# Ranking edits to a minibinder against prefoldin subunit 2

Target, prefoldin subunit 2 from saccharomyceta: MSQQITQRKQQELQLQYTNYKNGLQQIAQKIGDVEQEAEEHKLVLETLEPLSGDRKCFRMINGVLVERTVKDVVPALKTNSEGLKKVLEDLVKQYNSKQQEMEKWKKKNNIQVVQQ

Starting binder, 94 residues: GRPRSDRREARRLMRQIAVVMRQLDRAIDQIEAKAERTGDPSDFIIYYAFLAVLNESRRFHKRLRQMKYPPLRQVQQFYASVQRLLELMREGLA

The site has two parts. A target helix presents acidic Glu37 and Glu40, followed by Leu43, Val44 and Thr47. Nearby, two target strands and their connecting loop run from Phe58 through Leu65, offering hydrophobic side chains, a charged Arg59 and accessible backbone. The binder meets the site with its second and third helices.

All structures and changes in binding described here are predictions, and none has been measured. Each trial edits the binder and is compared with the current lead, initially the starting design.

## Trial 1

What does Ile45Asp do in the binder's second helix?

Prediction: The edit is harmless, ranking about level with the current lead. Binder Ile45 rests against target Thr47 and Leu51, while the shorter, charged aspartate reaches only Thr47. The hydrophobic contact with Leu51 appears dispensable.

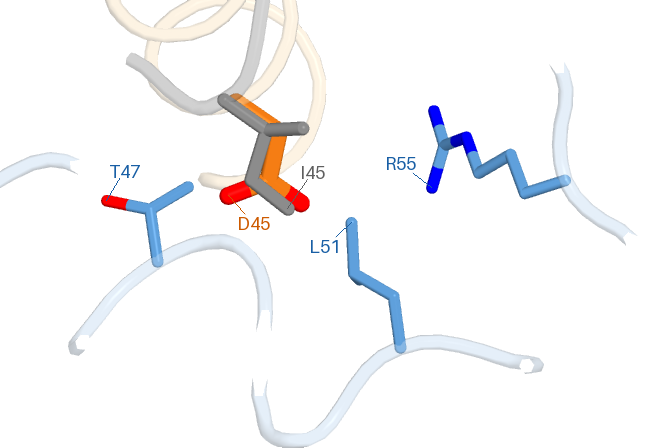
Ile45Asp near target Thr47, Leu51 and Arg55, with the old side chain gray, the new one orange and target residues blue. Throughout, dashed lines are the polar contacts of just the one model drawn; some don't hold up in repeat predictions, and the text doesn't count them.

## Trial 2

How does Ser57Phe, further along that helix, fare?

Prediction: It ranks far lower. Binder Ser57 sits against target Met60. The ring adds target Leu65, but binder Val53 loses target Arg59 and Met60, suggesting that bulk here disturbs the neighboring fit.

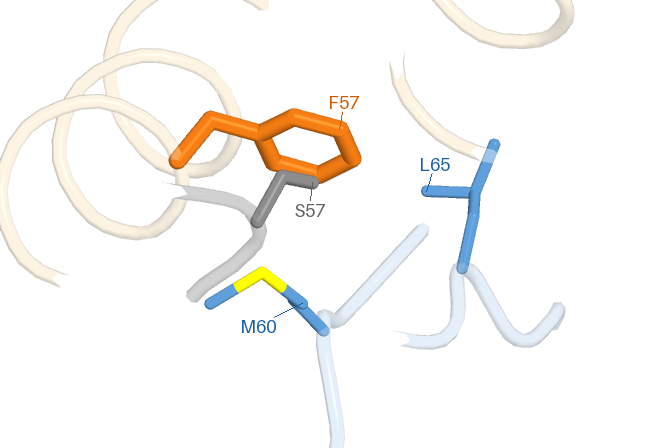
Ser57Phe beside target Met60 and Leu65.

## Trial 3

What happens with Ser57Leu?

Prediction: The edit is very harmful. The variant cannot be placed reliably on the target, so its contacts are unknown. Leucine suits methionine chemically, but may be too large for serine's place against target Met60.

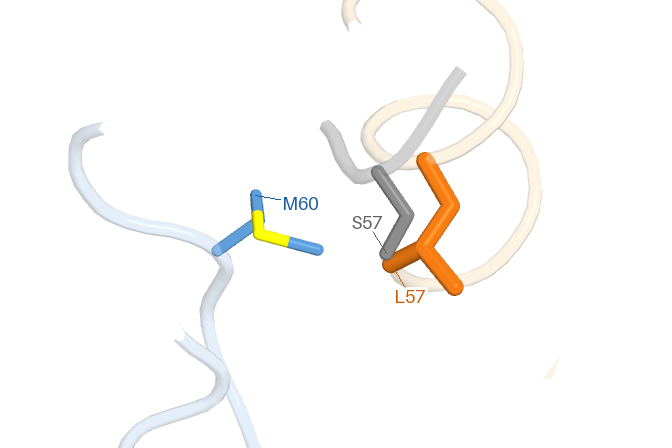
Ser57Leu with target Met60.

## Trial 4

How does Ser81Phe, in the third helix, compare?

Prediction: It ranks far lower. Binder Ser81 nestles against target Met60, Val64 and Leu65 and hydrogen-bonds to the backbone of Gly63 and Leu65. No dependable arrangement emerges for the variant. Phenylalanine lacks a hydroxyl and probably crowds this close approach.

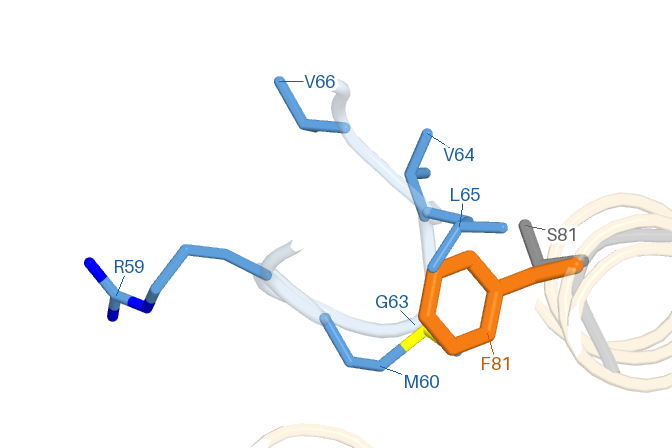
Ser81Phe laid onto the earlier design's pose, near target Met60, Gly63, Val64 and Leu65.

## Trial 5

What is the effect of Ile45Trp?

Prediction: The ranking is essentially unchanged. Tryptophan keeps isoleucine's contacts with target Thr47 and Leu51 and extends to Arg55. Touching more of the target brings no predicted advantage here.

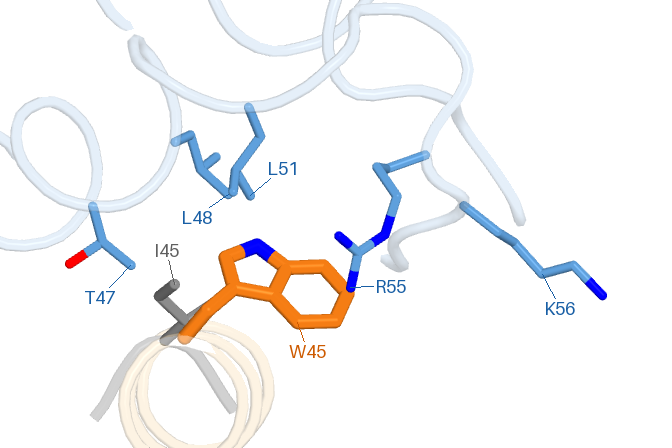
Ile45Trp near target Thr47, Leu51 and Arg55.

## Trial 6

Where does Phe78Ile, in the third helix, rank?

Prediction: It ranks lower. Binder Phe78 lies against target Met60 and Gly63, whereas isoleucine leaves only a hydrogen bond between its backbone and that of Gly63. Lost packing may contribute, as may isoleucine's branching close to the helix backbone.

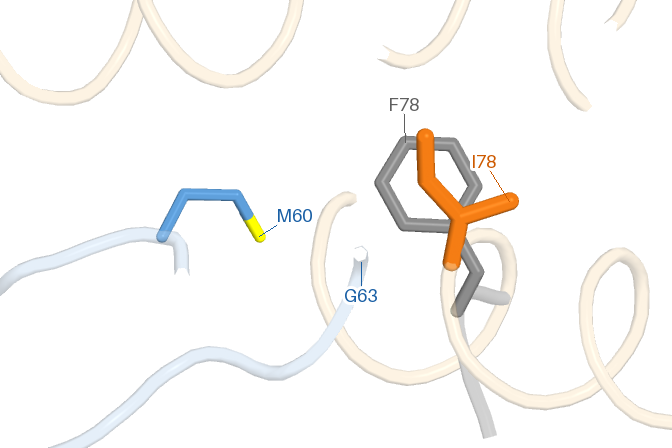
Phe78Ile beside target Met60 and Gly63.

## Trial 7

What does Ser57Glu do?

Prediction: It is very harmful. The model settles on no trustworthy complex to compare with serine's contact at target Met60. Aromatic, aliphatic and acidic replacements all rank far lower, which points to size as the shared problem.

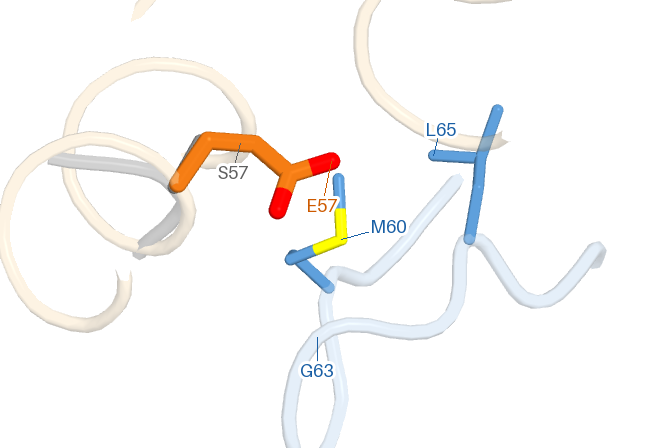
Ser57Glu laid onto the earlier design's pose, near target Met60, Gly63 and Leu65.

## Trial 8

How does Tyr48Phe fare in the second helix?

Prediction: It ranks about the same. Binder Tyr48 touches target Leu43, Val44 and Thr47, while phenylalanine keeps only Thr47. Neither the hydroxyl nor the broader packing seems essential.

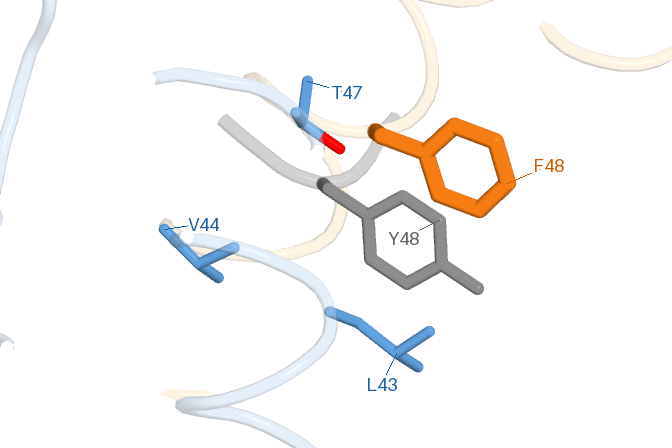
Tyr48Phe beside target Leu43, Val44 and Thr47.

## Trial 9

What follows from Phe60Leu in the same helix?

Prediction: The edit is harmless. Binder Phe60 leans on the target loop at Asn62 and Gly63, which leucine only grazes. Covering this polar turn with a ring apparently adds little.

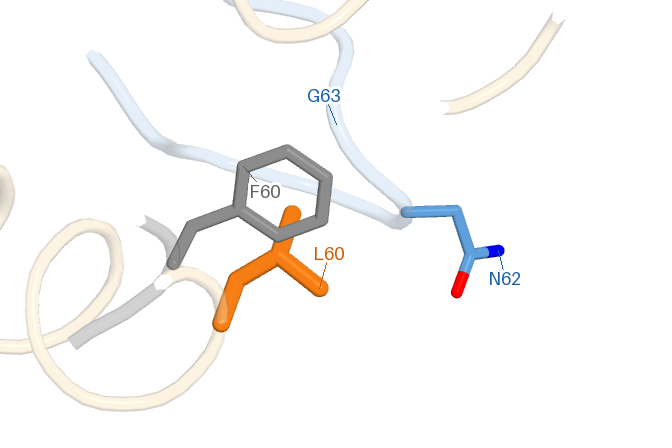
Phe60Leu beside target Asn62 and Gly63.

## Trial 10

How does Phe78Asn compare?

Prediction: It ranks about level. The ring's packing against target Met60 and Gly63 gives way to a hydrogen bond to the Gly63 backbone. A small polar side chain may suit this loop better than isoleucine, though the contacts do not clearly separate the two.

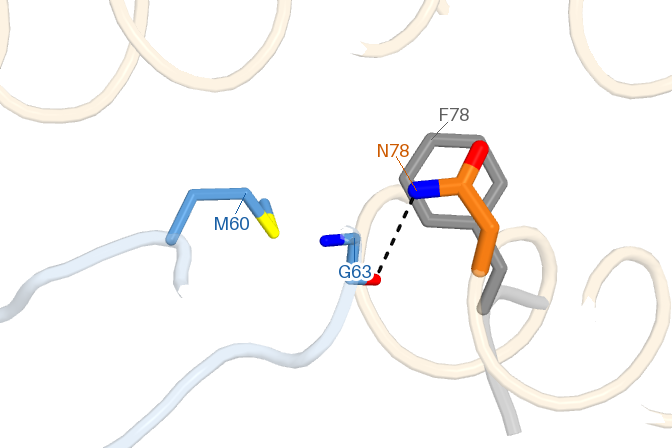
Phe78Asn beside target Met60 and Gly63.

## Trial 11

What happens with Tyr48Arg?

Prediction: It ranks far higher and becomes the current lead, so later trials carry this edit. Arginine keeps target Thr47 but gives up Leu43 and Val44. Elsewhere, binder Asn55 gains packing against target Glu40, and binder Arg59 gains packing against Glu37 and a salt bridge to Glu40.

Similar shifts accompany Tyr48Phe without benefit, so the contacts do not explain the gain. Positive charge may complement the acidic target helix, but binder Arg48 shows no salt bridge of its own.

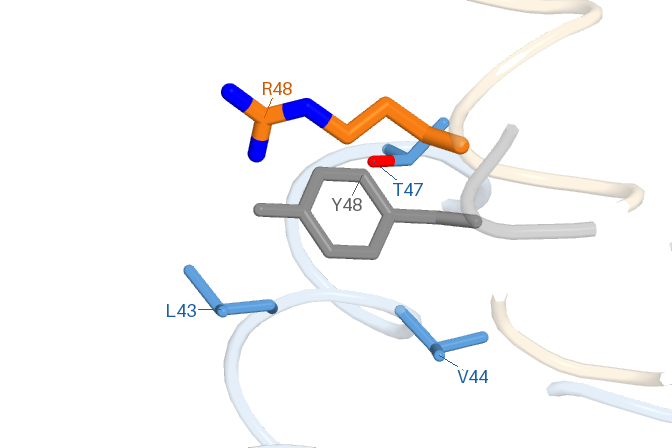
Tyr48Arg beside target Leu43, Val44 and Thr47.

## Trial 12

What does Arg59His do in the binder's second helix?

Prediction: The edit is harmful. Binder Arg59 forms salt bridges with target Glu37 and Glu40, while histidine makes only a hydrogen bond to Glu40. Shorter and mostly uncharged, it is probably a poorer partner for the acidic pair.

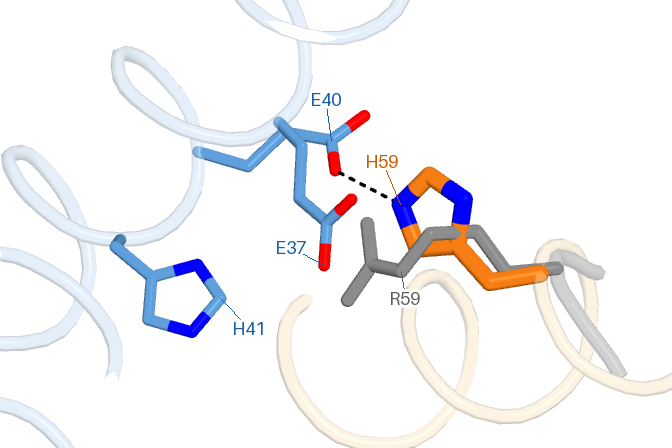
Arg59His near target Glu37, Glu40 and His41.

## Trial 13

Where does Asp25Glu, in the first helix, rank?

Prediction: It stays about level with the current lead. Neither side chain makes lasting contact with the target, and the charge is preserved, which is consistent with a neutral outcome.

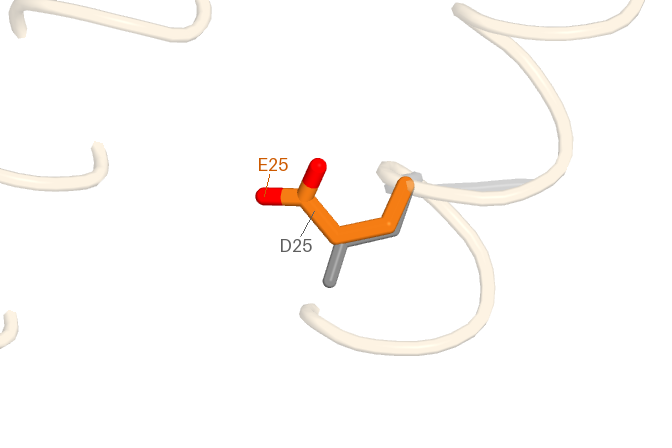
Asp25Glu, with no target residue close enough to draw.

## Trial 14

How does Ala52Trp fare in the second helix?

Prediction: The edit is harmless but brings no gain. Binder Ala52 touches only target Val44, while tryptophan also reaches Glu40, His41 and Leu77. There seems to be room for a ring, though accommodating one this large may offset the added packing.

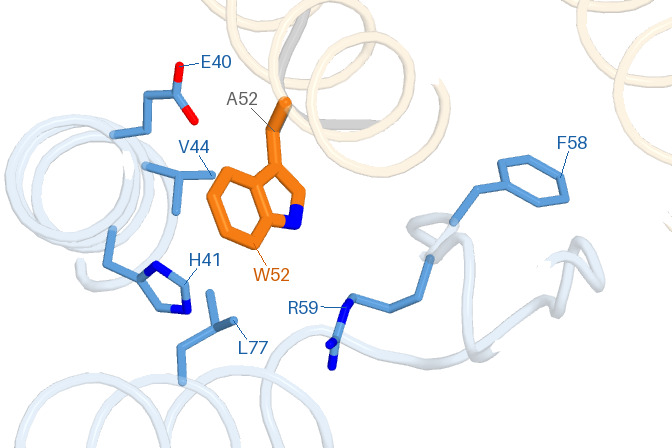
Ala52Trp near target Glu40, His41, Val44 and Leu77.

## Trial 15

What is the effect of Ile45His?

Prediction: It ranks lower. Histidine touches target Thr47 and Leu51 just as isoleucine does, leaving the drop unexplained. Aspartate and tryptophan are tolerated here, although those trials precede Tyr48Arg.

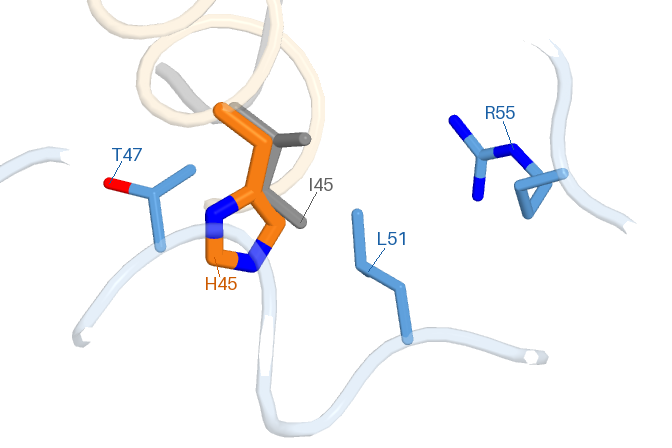
Ile45His near target Thr47, Leu51 and Arg55.

## Trial 16

What follows from Glu56Asn in the second helix?

Prediction: The edit is very harmful. Binder Glu56 lies against target Arg59 and Met60, forming a salt bridge with the former and a hydrogen bond to the latter's backbone. Asparagine retains only the Met60 packing, probably because it lacks both charge and reach.

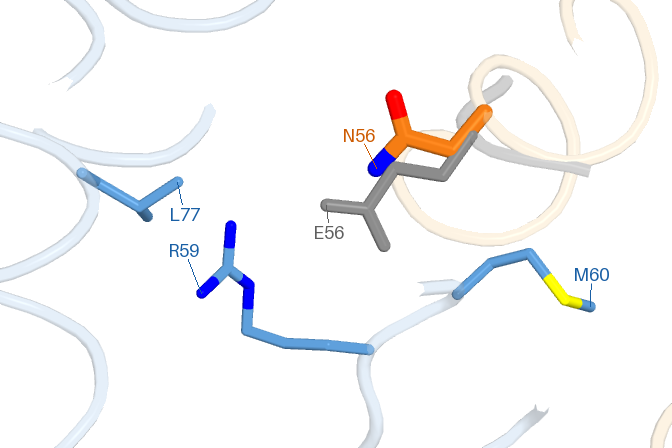
Glu56Asn near target Arg59, Met60 and Leu77.

## Trial 17

How does Arg48His compare?

Prediction: It ranks about the same, and the current lead keeps arginine. Histidine holds the contact with target Thr47 and adds Leu43. Since histidine is mostly neutral, a full positive charge is unlikely to be the whole reason for arginine's advantage over tyrosine.

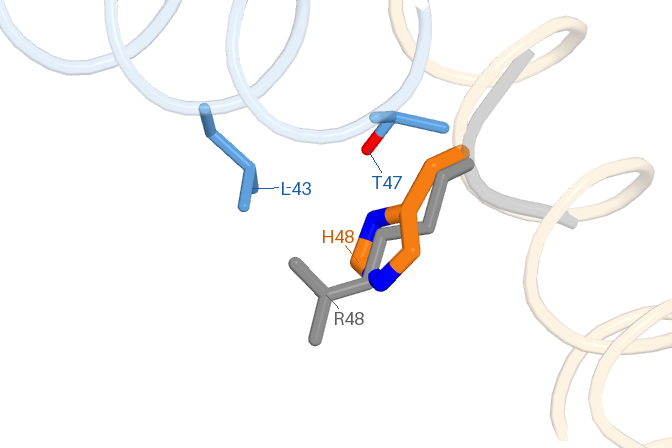
Arg48His beside target Leu43 and Thr47.

## Trial 18

What does Ala52Phe do?

Prediction: The edit is helpful and joins the current lead. Where alanine meets only target Val44, phenylalanine adds Glu40, His41 and Leu77, and binder Val53 regains target Arg59. Tryptophan reaches the same residues from position 52 without benefit, so the smaller ring may simply fit more comfortably.

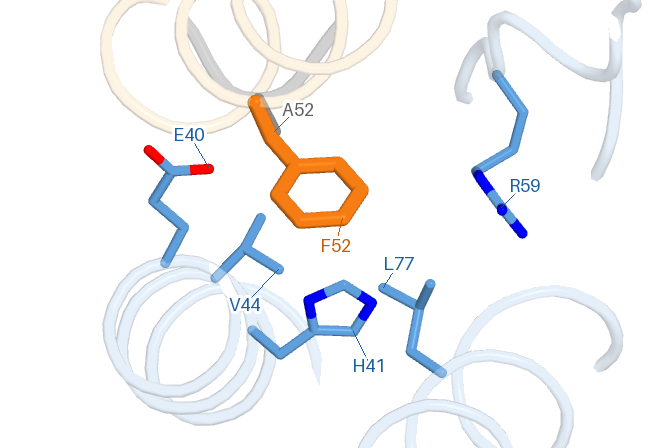
Ala52Phe near target Glu40, His41, Val44, Arg59 and Leu77.

## The resulting design

The best design overall is Tyr48Arg + Ala52Phe, which ranks far higher than the start and has a confidently predicted interface.

Final binder: GRPRSDRREARRLMRQIAVVMRQLDRAIDQIEAKAERTGDPSDFIIYRAFLFVLNESRRFHKRLRQMKYPPLRQVQQFYASVQRLLELMREGLA

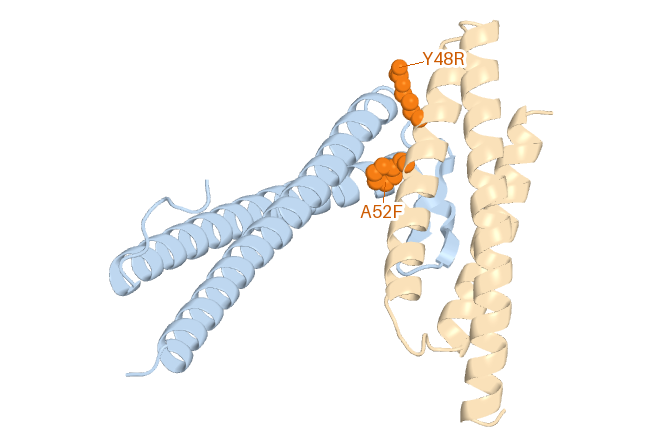
The whole final complex, with the target pale blue, the binder pale orange and the side chains of Tyr48Arg + Ala52Phe as orange spheres.

## What this target wants from a binder

Against the target strands, the predictions favor small side chains at binder positions 57 and 81. Both serines sit close to target Met60, and Ser81 also hydrogen-bonds to the target backbone. Around them, binder Val53, Leu85 and Leu88 supply hydrophobic packing, though no trial edits these.

They also favor long, complementary charges: binder Glu56 facing target Arg59, and binder Arg59 facing target Glu37 and Glu40. Along the target helix, they prefer arginine or histidine at binder position 48 to tyrosine or phenylalanine, and phenylalanine at 52 to alanine or tryptophan. By the target loop, binder position 60 accepts phenylalanine or leucine, and 78 accepts phenylalanine or asparagine.

The binder edits predicted to be most harmful enlarge Ser57 or Ser81, or replace Glu56 with the shorter, neutral asparagine. The predictions also argue against histidine at 45 or 59 and isoleucine at 78.